# An antibody Fv against a Corynebacterium CAT RNA binding domain

An arginine, long and positively charged, sat on a strand of the target among valines and acidic residues. The target was a CAT RNA binding domain-containing protein from Corynebacterium, and the binder was an antibody Fv. All structures and outcomes here came from prediction, with nothing measured in an assay.

Target sequence: MKIVRVLNNNVVLATRDDGGEVVLTGWGLGFGKKAGQPVDKSKVKQVFVPEHGRNVDNMGSLLASLDLDYVDLATNLVDGVAGALIPHPESATVIALADHIQMSIKGRA

Starting design: VH: QVQLQQSGPELVKPGASVKISCKASGYNFTKFAMSWVKQRPGEGPEWIGRIIPIKGSTSSTGKFKDKATLTADKSSNTAYIHLSSLTSEDSAVYFCAREEIYYGMDYWGQGTTLTVSS VL: DIQMTQSPASLSASVGEAVTITCRLSENVFFYLAWYQQKQGKSPQLLVYRASSLAEGVPSRFSGSGSGTQFSLKINSLQPEDFGTYYCQHSWDGPSTFGGGTKLEIK

Numbering runs sequentially along each chain. Binder residues are labelled VH or VL, and unlabelled residues belong to the target. A script chose the swaps, making each on the best design so far, called the parent.

The arginine was Arg16. At the start, VH Tyr102 and VL Trp92 contacted it, while CDR-H2 met the neighbouring Asp18 and Gly19.

## CDR-H2 and the edges of the site

The first design put threonine in place of VH Lys55, which hydrogen-bonded to the Gly19 backbone, and lysine in place of VH Ser59, which lay against Asp18. Relative to the parent, it was predicted to bind far worse. No reliable pose emerged. Threonine may have been too short to reach Gly19, but the swaps were not tested separately.

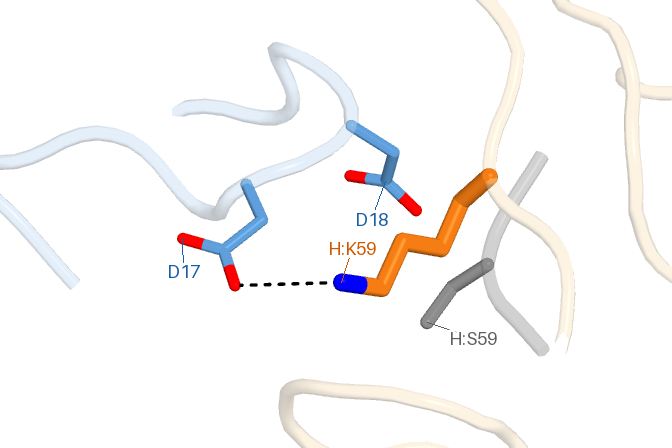
Lysine in place of VH Ser59 near Asp17 and Asp18, with the old side chain gray, the new one orange and target residues blue. Dashes in these pictures mark polar contacts in a single prediction; the discussion ignores those that don't recur across predictions.

Next came tyrosine in place of VH Lys55, again the partner of Gly19, with arginine in place of VL Tyr49, a framework residue without steady contact. According to the prediction, these made the binder far worse at holding the target. The pose was again uncertain. Both designs had lost VH Lys55, hinting that its flexible reach to the backbone mattered.

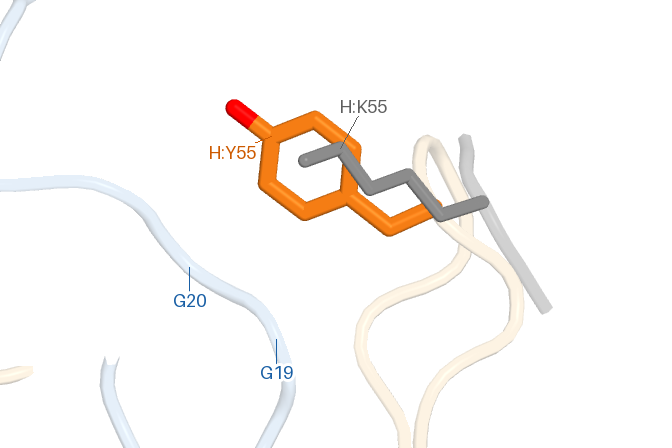
Tyrosine in place of VH Lys55, overlaid on the parent's pose beside Gly19 and Gly20.

Lysine was tried in place of VH Glu100, a CDR-H3 residue that had no steady contact yet. The modelled design behaved as a severely compromised binder. It had no dependable pose, and no lost contact explained why.

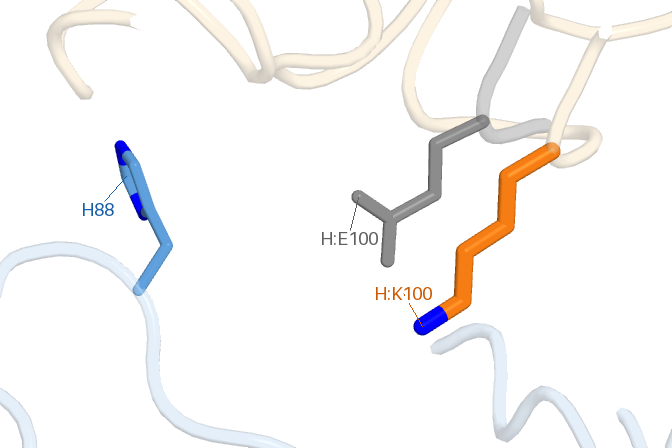
Lysine in place of VH Glu100, shown with His88.

Alanine went in place of VL Tyr49, which lacked a steady partner. Relative to the parent, this design was expected to bind about the same. Alanine made no contact either. Elsewhere VH Lys31 reached His52 and VL Trp92 lost its hydrogen bond to Arg16. The framework ring seemed dispensable, and the starting design remained the parent.

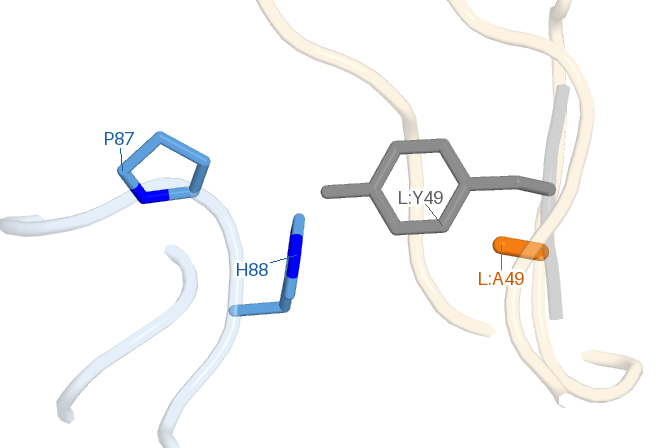
Alanine in place of VL Tyr49, with Pro87 and His88.

## The valine patch and CDR-H3

One design had tyrosine in place of VL Phe30, which rested on Val44. According to the prediction, it was better at holding the target, and it became the parent. The ring now covered both Val44 and Val47. VL Trp92 gained Val22, VH Tyr103 met Glu51, and VH Glu100 hydrogen-bonded to the His52 backbone. Tyrosine presumably suited this patch by keeping a flat face for the valines while offering a polar tip to the surroundings.

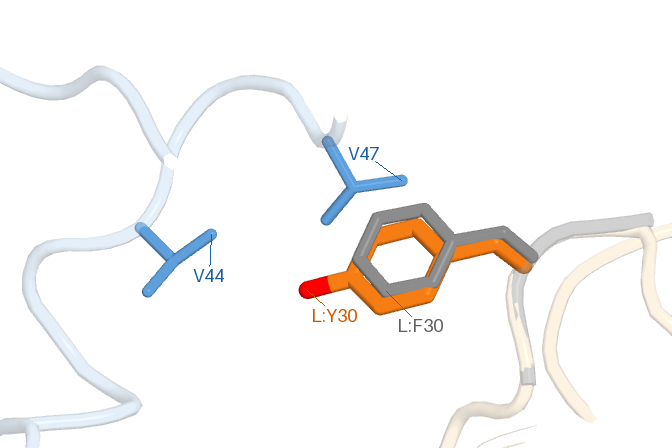
Tyrosine in place of VL Phe30 beside Val44 and Val47, with the old binder overlaid on the new pose.

Serine in place of VH Ala33, which had no steady contact, was combined with lysine in place of VH Glu100, now packed and hydrogen-bonded against His52. This design behaved as a much poorer binder in the prediction. It took a different pose, with neither new residue engaging the target. Lysine cannot accept hydrogen bonds as glutamate does, but that was at most part of the reason, since it had also done harm before the His52 contact existed.

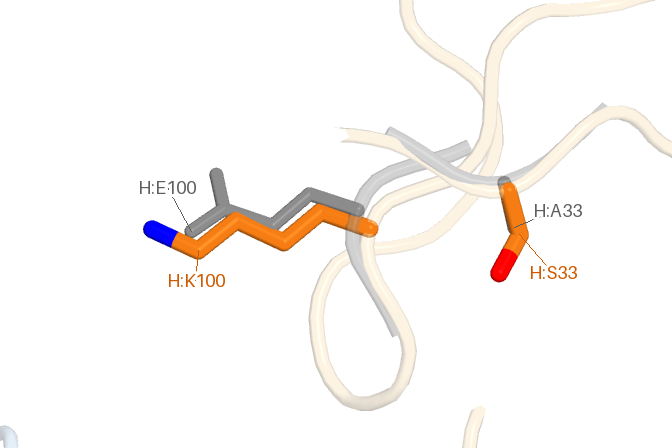
Lysine in place of VH Glu100 and serine in place of VH Ala33, with the old binder overlaid on the new pose.

Glutamine was put in place of VH Tyr102, which packed against Arg16 and Val49 and hydrogen-bonded to the Glu21 backbone. Relative to the parent, its computed binding was far worse. The model found no convincing pose. Glutamine could still form hydrogen bonds, but it likely could not replace a broad ring lying between an arginine and a valine.

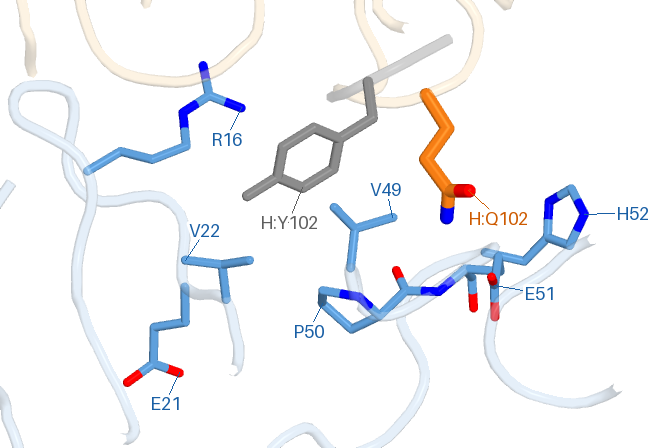
Glutamine in place of VH Tyr102, overlaid on the parent's pose among Arg16, Glu21, Val22 and Val49 to His52.

Phenylalanine in place of VL Tyr32, which touched Val49, came with methionine in place of VL Gly94, which grazed Asp17. According to the prediction, the pair made the binder far worse at holding the target. Phenylalanine reached Val47 and Val49, and methionine only brushed Asp18. The pose shifted, breaking the contacts of VH Glu100 with the His52 backbone, VH Tyr103 with Glu51 and VL Arg50 with His88. Replacing a flexible glycine may have strained CDR-L3.

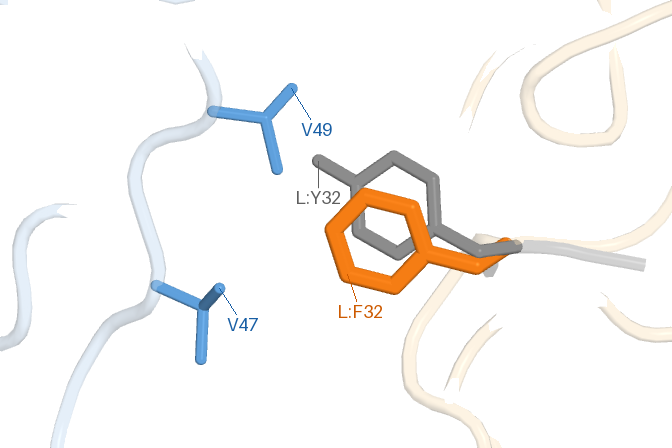
Phenylalanine in place of VL Tyr32, with Val47 and Val49.

Phenylalanine in place of VL Tyr32, the Val49 contact, was also paired with serine in place of the non-contacting VH Ala33. The modelled design behaved as a compromised binder. Despite new contacts with Arg16, Asp18 and Val44, it lost the same links to His52, Glu51 and His88. That repetition pointed to the shared phenylalanine, and the parent stayed unchanged.

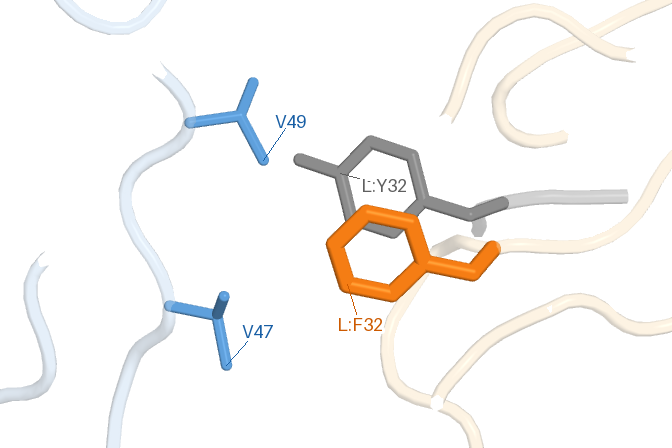
Phenylalanine in place of VL Tyr32 in this design, beside Val47 and Val49.

## The Asp18 loop and Arg16

Asparagine went in place of VH Ile52 and aspartate in place of VH Gly56, neither of which steadily touched the target in this parent. Relative to the parent, the design was predicted to bind better, and both swaps were carried forward. VH Asn52 hydrogen-bonded to the Asp18 backbone, while VH Asp56 made no contact. VH Ile101 gained Gly20 and VH Tyr102 packed on Glu21, though VL Trp92 left Val22 and VL Asp93 left Asp17. A small amide plausibly suited the polar loop, but its share of the gain was not isolated.

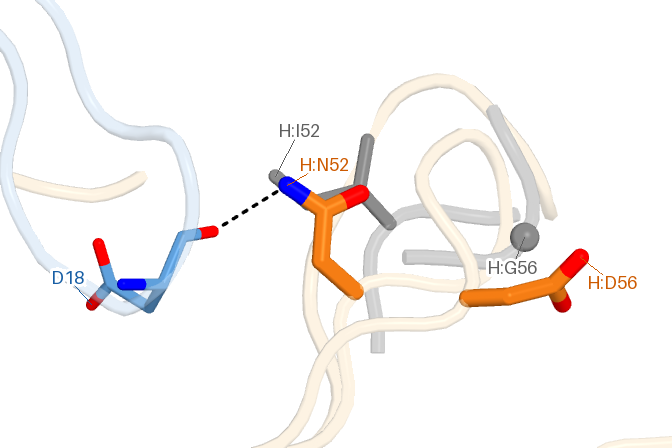
Asparagine in place of VH Ile52 and aspartate in place of VH Gly56, with Asp18.

Leucine was tried in place of VH Tyr102, which lay against Arg16, Glu21 and Val49 and bonded to the Glu21 backbone. According to the prediction, this made the binder far worse at holding the target. No trustworthy pose remained. With glutamine and leucine both falling short, the pocket seemed to need more than polarity or hydrophobic bulk alone. Tyrosine supplied a flat ring and a hydroxyl together.

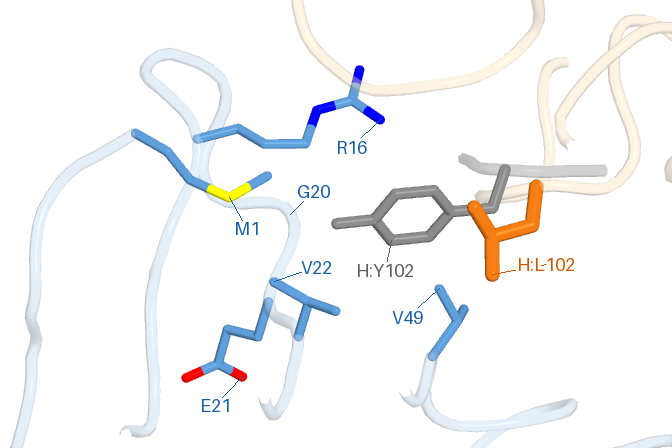
Leucine in place of VH Tyr102, overlaid on the parent's pose with Met1, Arg16, Gly20, Glu21, Val22 and Val49.

Isoleucine returned in place of VH Asn52, the partner of the Asp18 backbone, alongside threonine in place of VH Ile101, which packed on Gly20. This design behaved as a badly compromised binder in the prediction. Its pose was unresolved. Earlier parents had docked with VH Ile52, so the smaller, more polar threonine may well have contributed.

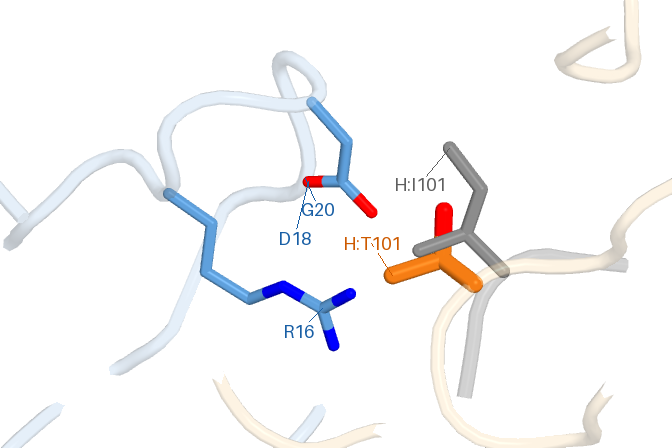
Threonine in place of VH Ile101, with Arg16, Asp18 and Gly20.

## Around Val49, His52 and Arg16

Glutamate in place of VH Ile54, which had no steady contact, accompanied leucine in place of VL Tyr32, then touching Val47 and Val49. Relative to the parent, this design was expected to bind better, and it became the new parent. Leucine touched only Val49, and glutamate made no contact. VH Tyr102 spread onto Val22 and Pro50 and VH Ile101 reached Arg16, while links to Glu51 and His88 were lost. The smaller leucine may have let CDR-H3 settle closer, although either swap could have helped.

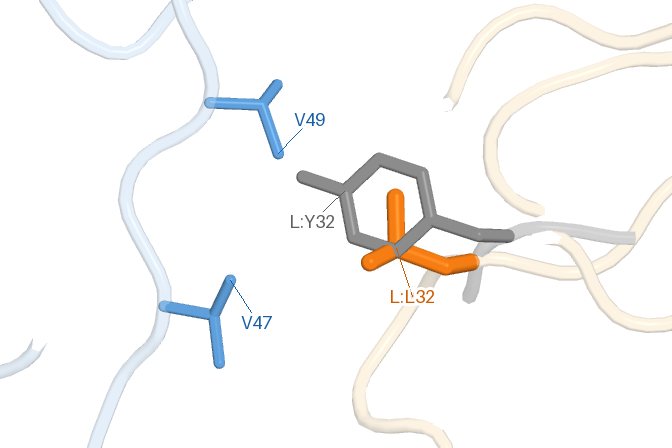
Leucine in place of VL Tyr32, with Val47 and Val49.

Phenylalanine was then put in place of VL Leu32, which rested on Val49, with serine in place of the non-contacting VH Ala33. According to the prediction, the binder became far worse at holding the target. The ring touched Val47 as well as Val49, but VH Tyr102 lost Glu21 and Pro50. Every design with this phenylalanine had lost CDR-H3 contacts, suggesting an indirect cost. Why tyrosine had been better tolerated was unclear.

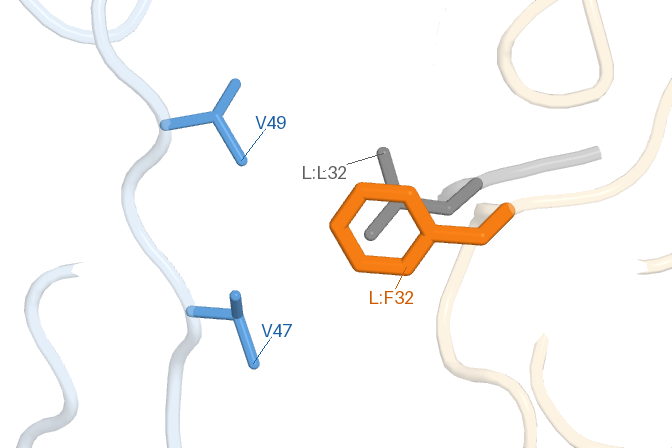
Phenylalanine in place of VL Leu32, with Val47 and Val49.

Arginine in place of VH Phe32, which had no steady partner, was paired with lysine in place of VH Glu100, then bonded to His52 and the Gly53 backbone. In the prediction, this design behaved as a binder roughly equivalent to the parent, and it was not kept. Neither new residue made steady contact, and VH Tyr103 lost His52. VL Arg50 gained a salt bridge to Glu51, VH Tyr102 a bond to Gly20 and VL Trp92 contact with Leu24, perhaps compensating. The lysine's cost apparently depended on the rest of the design.

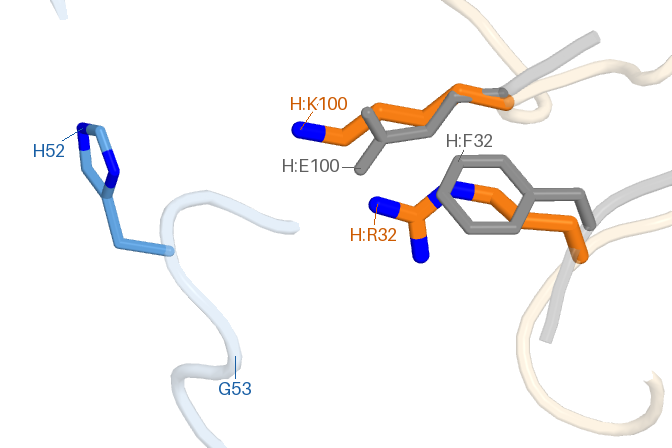
Lysine in place of VH Glu100 and arginine in place of VH Phe32, with His52 and Gly53.

Methionine went in place of VL Ser91, whose backbone hydrogen-bonded to Arg16. Relative to the parent, its computed binding was about the same, and the serine stayed. Methionine only skimmed Arg16, and VH Ile101 also lost that residue. A new bond from VH Tyr102 to the Gly20 backbone may have offset these losses.

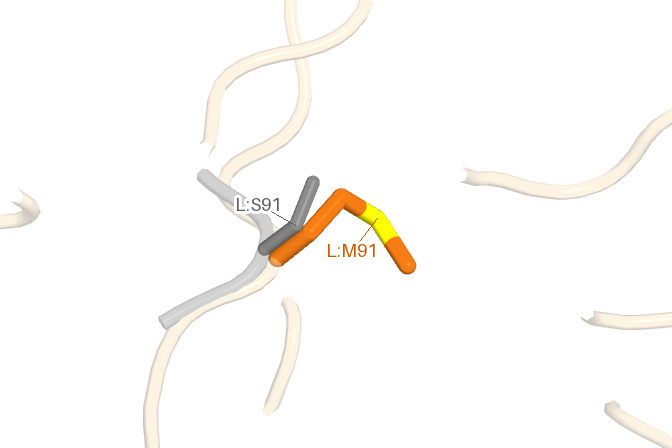
Methionine in place of VL Ser91.

## CDR-H1

Threonine in place of VH Asn28 was combined with serine in place of VH Ala33, both positions without steady contact. According to the prediction, the binder was no better or worse at holding the target. Neither new residue reached it. VH Ser33 thus looked harmless on this parent, strengthening the case against VL Phe32.

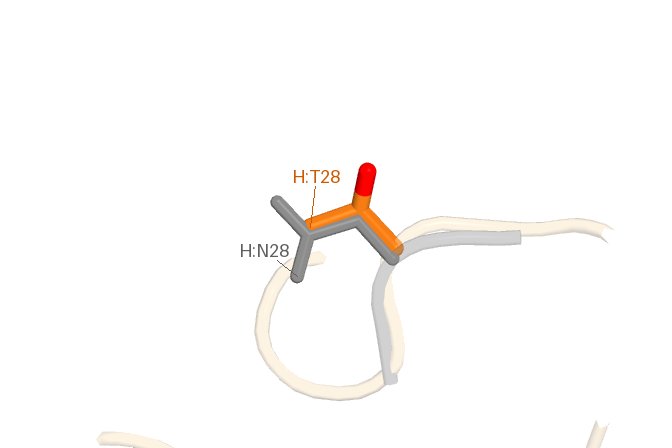
Threonine in place of VH Asn28.

Tyrosine in place of VH Thr30 also came with serine in place of VH Ala33, and again neither old residue had a steady partner. The modelled design behaved as a binder on a par with the parent. Even the large ring made no contact, presumably because this part of the loop lay too far from the target.

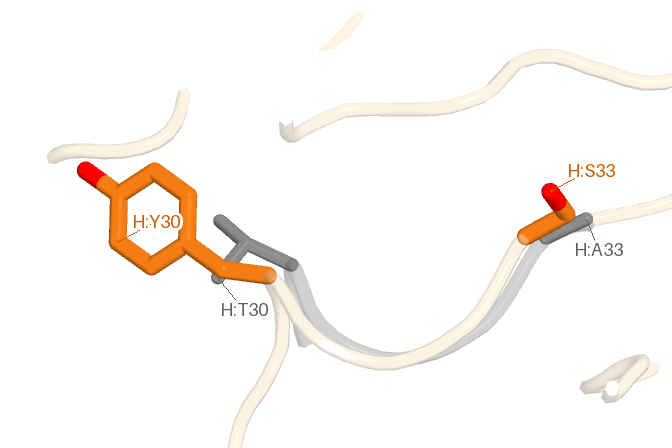
Tyrosine in place of VH Thr30 and serine in place of VH Ala33.

## The whole interface

The best design carried VH Asn52, VH Glu54, VH Asp56, VL Tyr30 and VL Leu32. It was predicted to bind far better than the starting design, with moderate confidence in the interface.

Final design: VH: QVQLQQSGPELVKPGASVKISCKASGYNFTKFAMSWVKQRPGEGPEWIGRINPEKDSTSSTGKFKDKATLTADKSSNTAYIHLSSLTSEDSAVYFCAREEIYYGMDYWGQGTTLTVSS VL: DIQMTQSPASLSASVGEAVTITCRLSENVYFLLAWYQQKQGKSPQLLVYRASSLAEGVPSRFSGSGSGTQFSLKINSLQPEDFGTYYCQHSWDGPSTFGGGTKLEIK

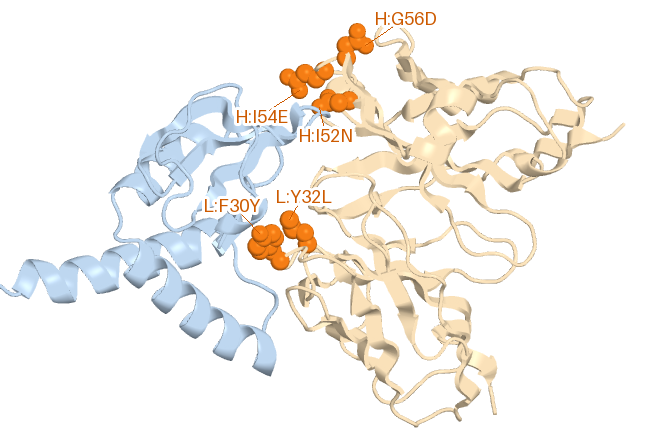
The final complex, with the target pale blue, the binder pale orange and the side chains that differ from the start as orange spheres.

At the centre, the predictions favored tyrosine at VH 102, spanning Arg16, Val22 and Val49 and bonding to the Glu21 backbone, with hydrophobic VH Ile101 beside it. The Asp18 and Gly19 loop was best met by polar groups: VH Arg50 for a salt bridge, and VH Asn52, VH Lys55 and VH Ser57 for backbone hydrogen bonds. The valine patch took tyrosine at VL 30 and a compact leucine at VL 32. VL Trp92 covered Met1 and Val47, VL Asp93 paired with Lys41, and VH Glu100 and VH Tyr103 met His52.

The predictions argued against glutamine or leucine at VH 102 and, less directly, against phenylalanine at VL 32 or giving up VH Lys55. Lysine at VH 100 was risky, tolerated in only one setting. The swaps in CDR-H1 and at VL 49 brought no predicted gain.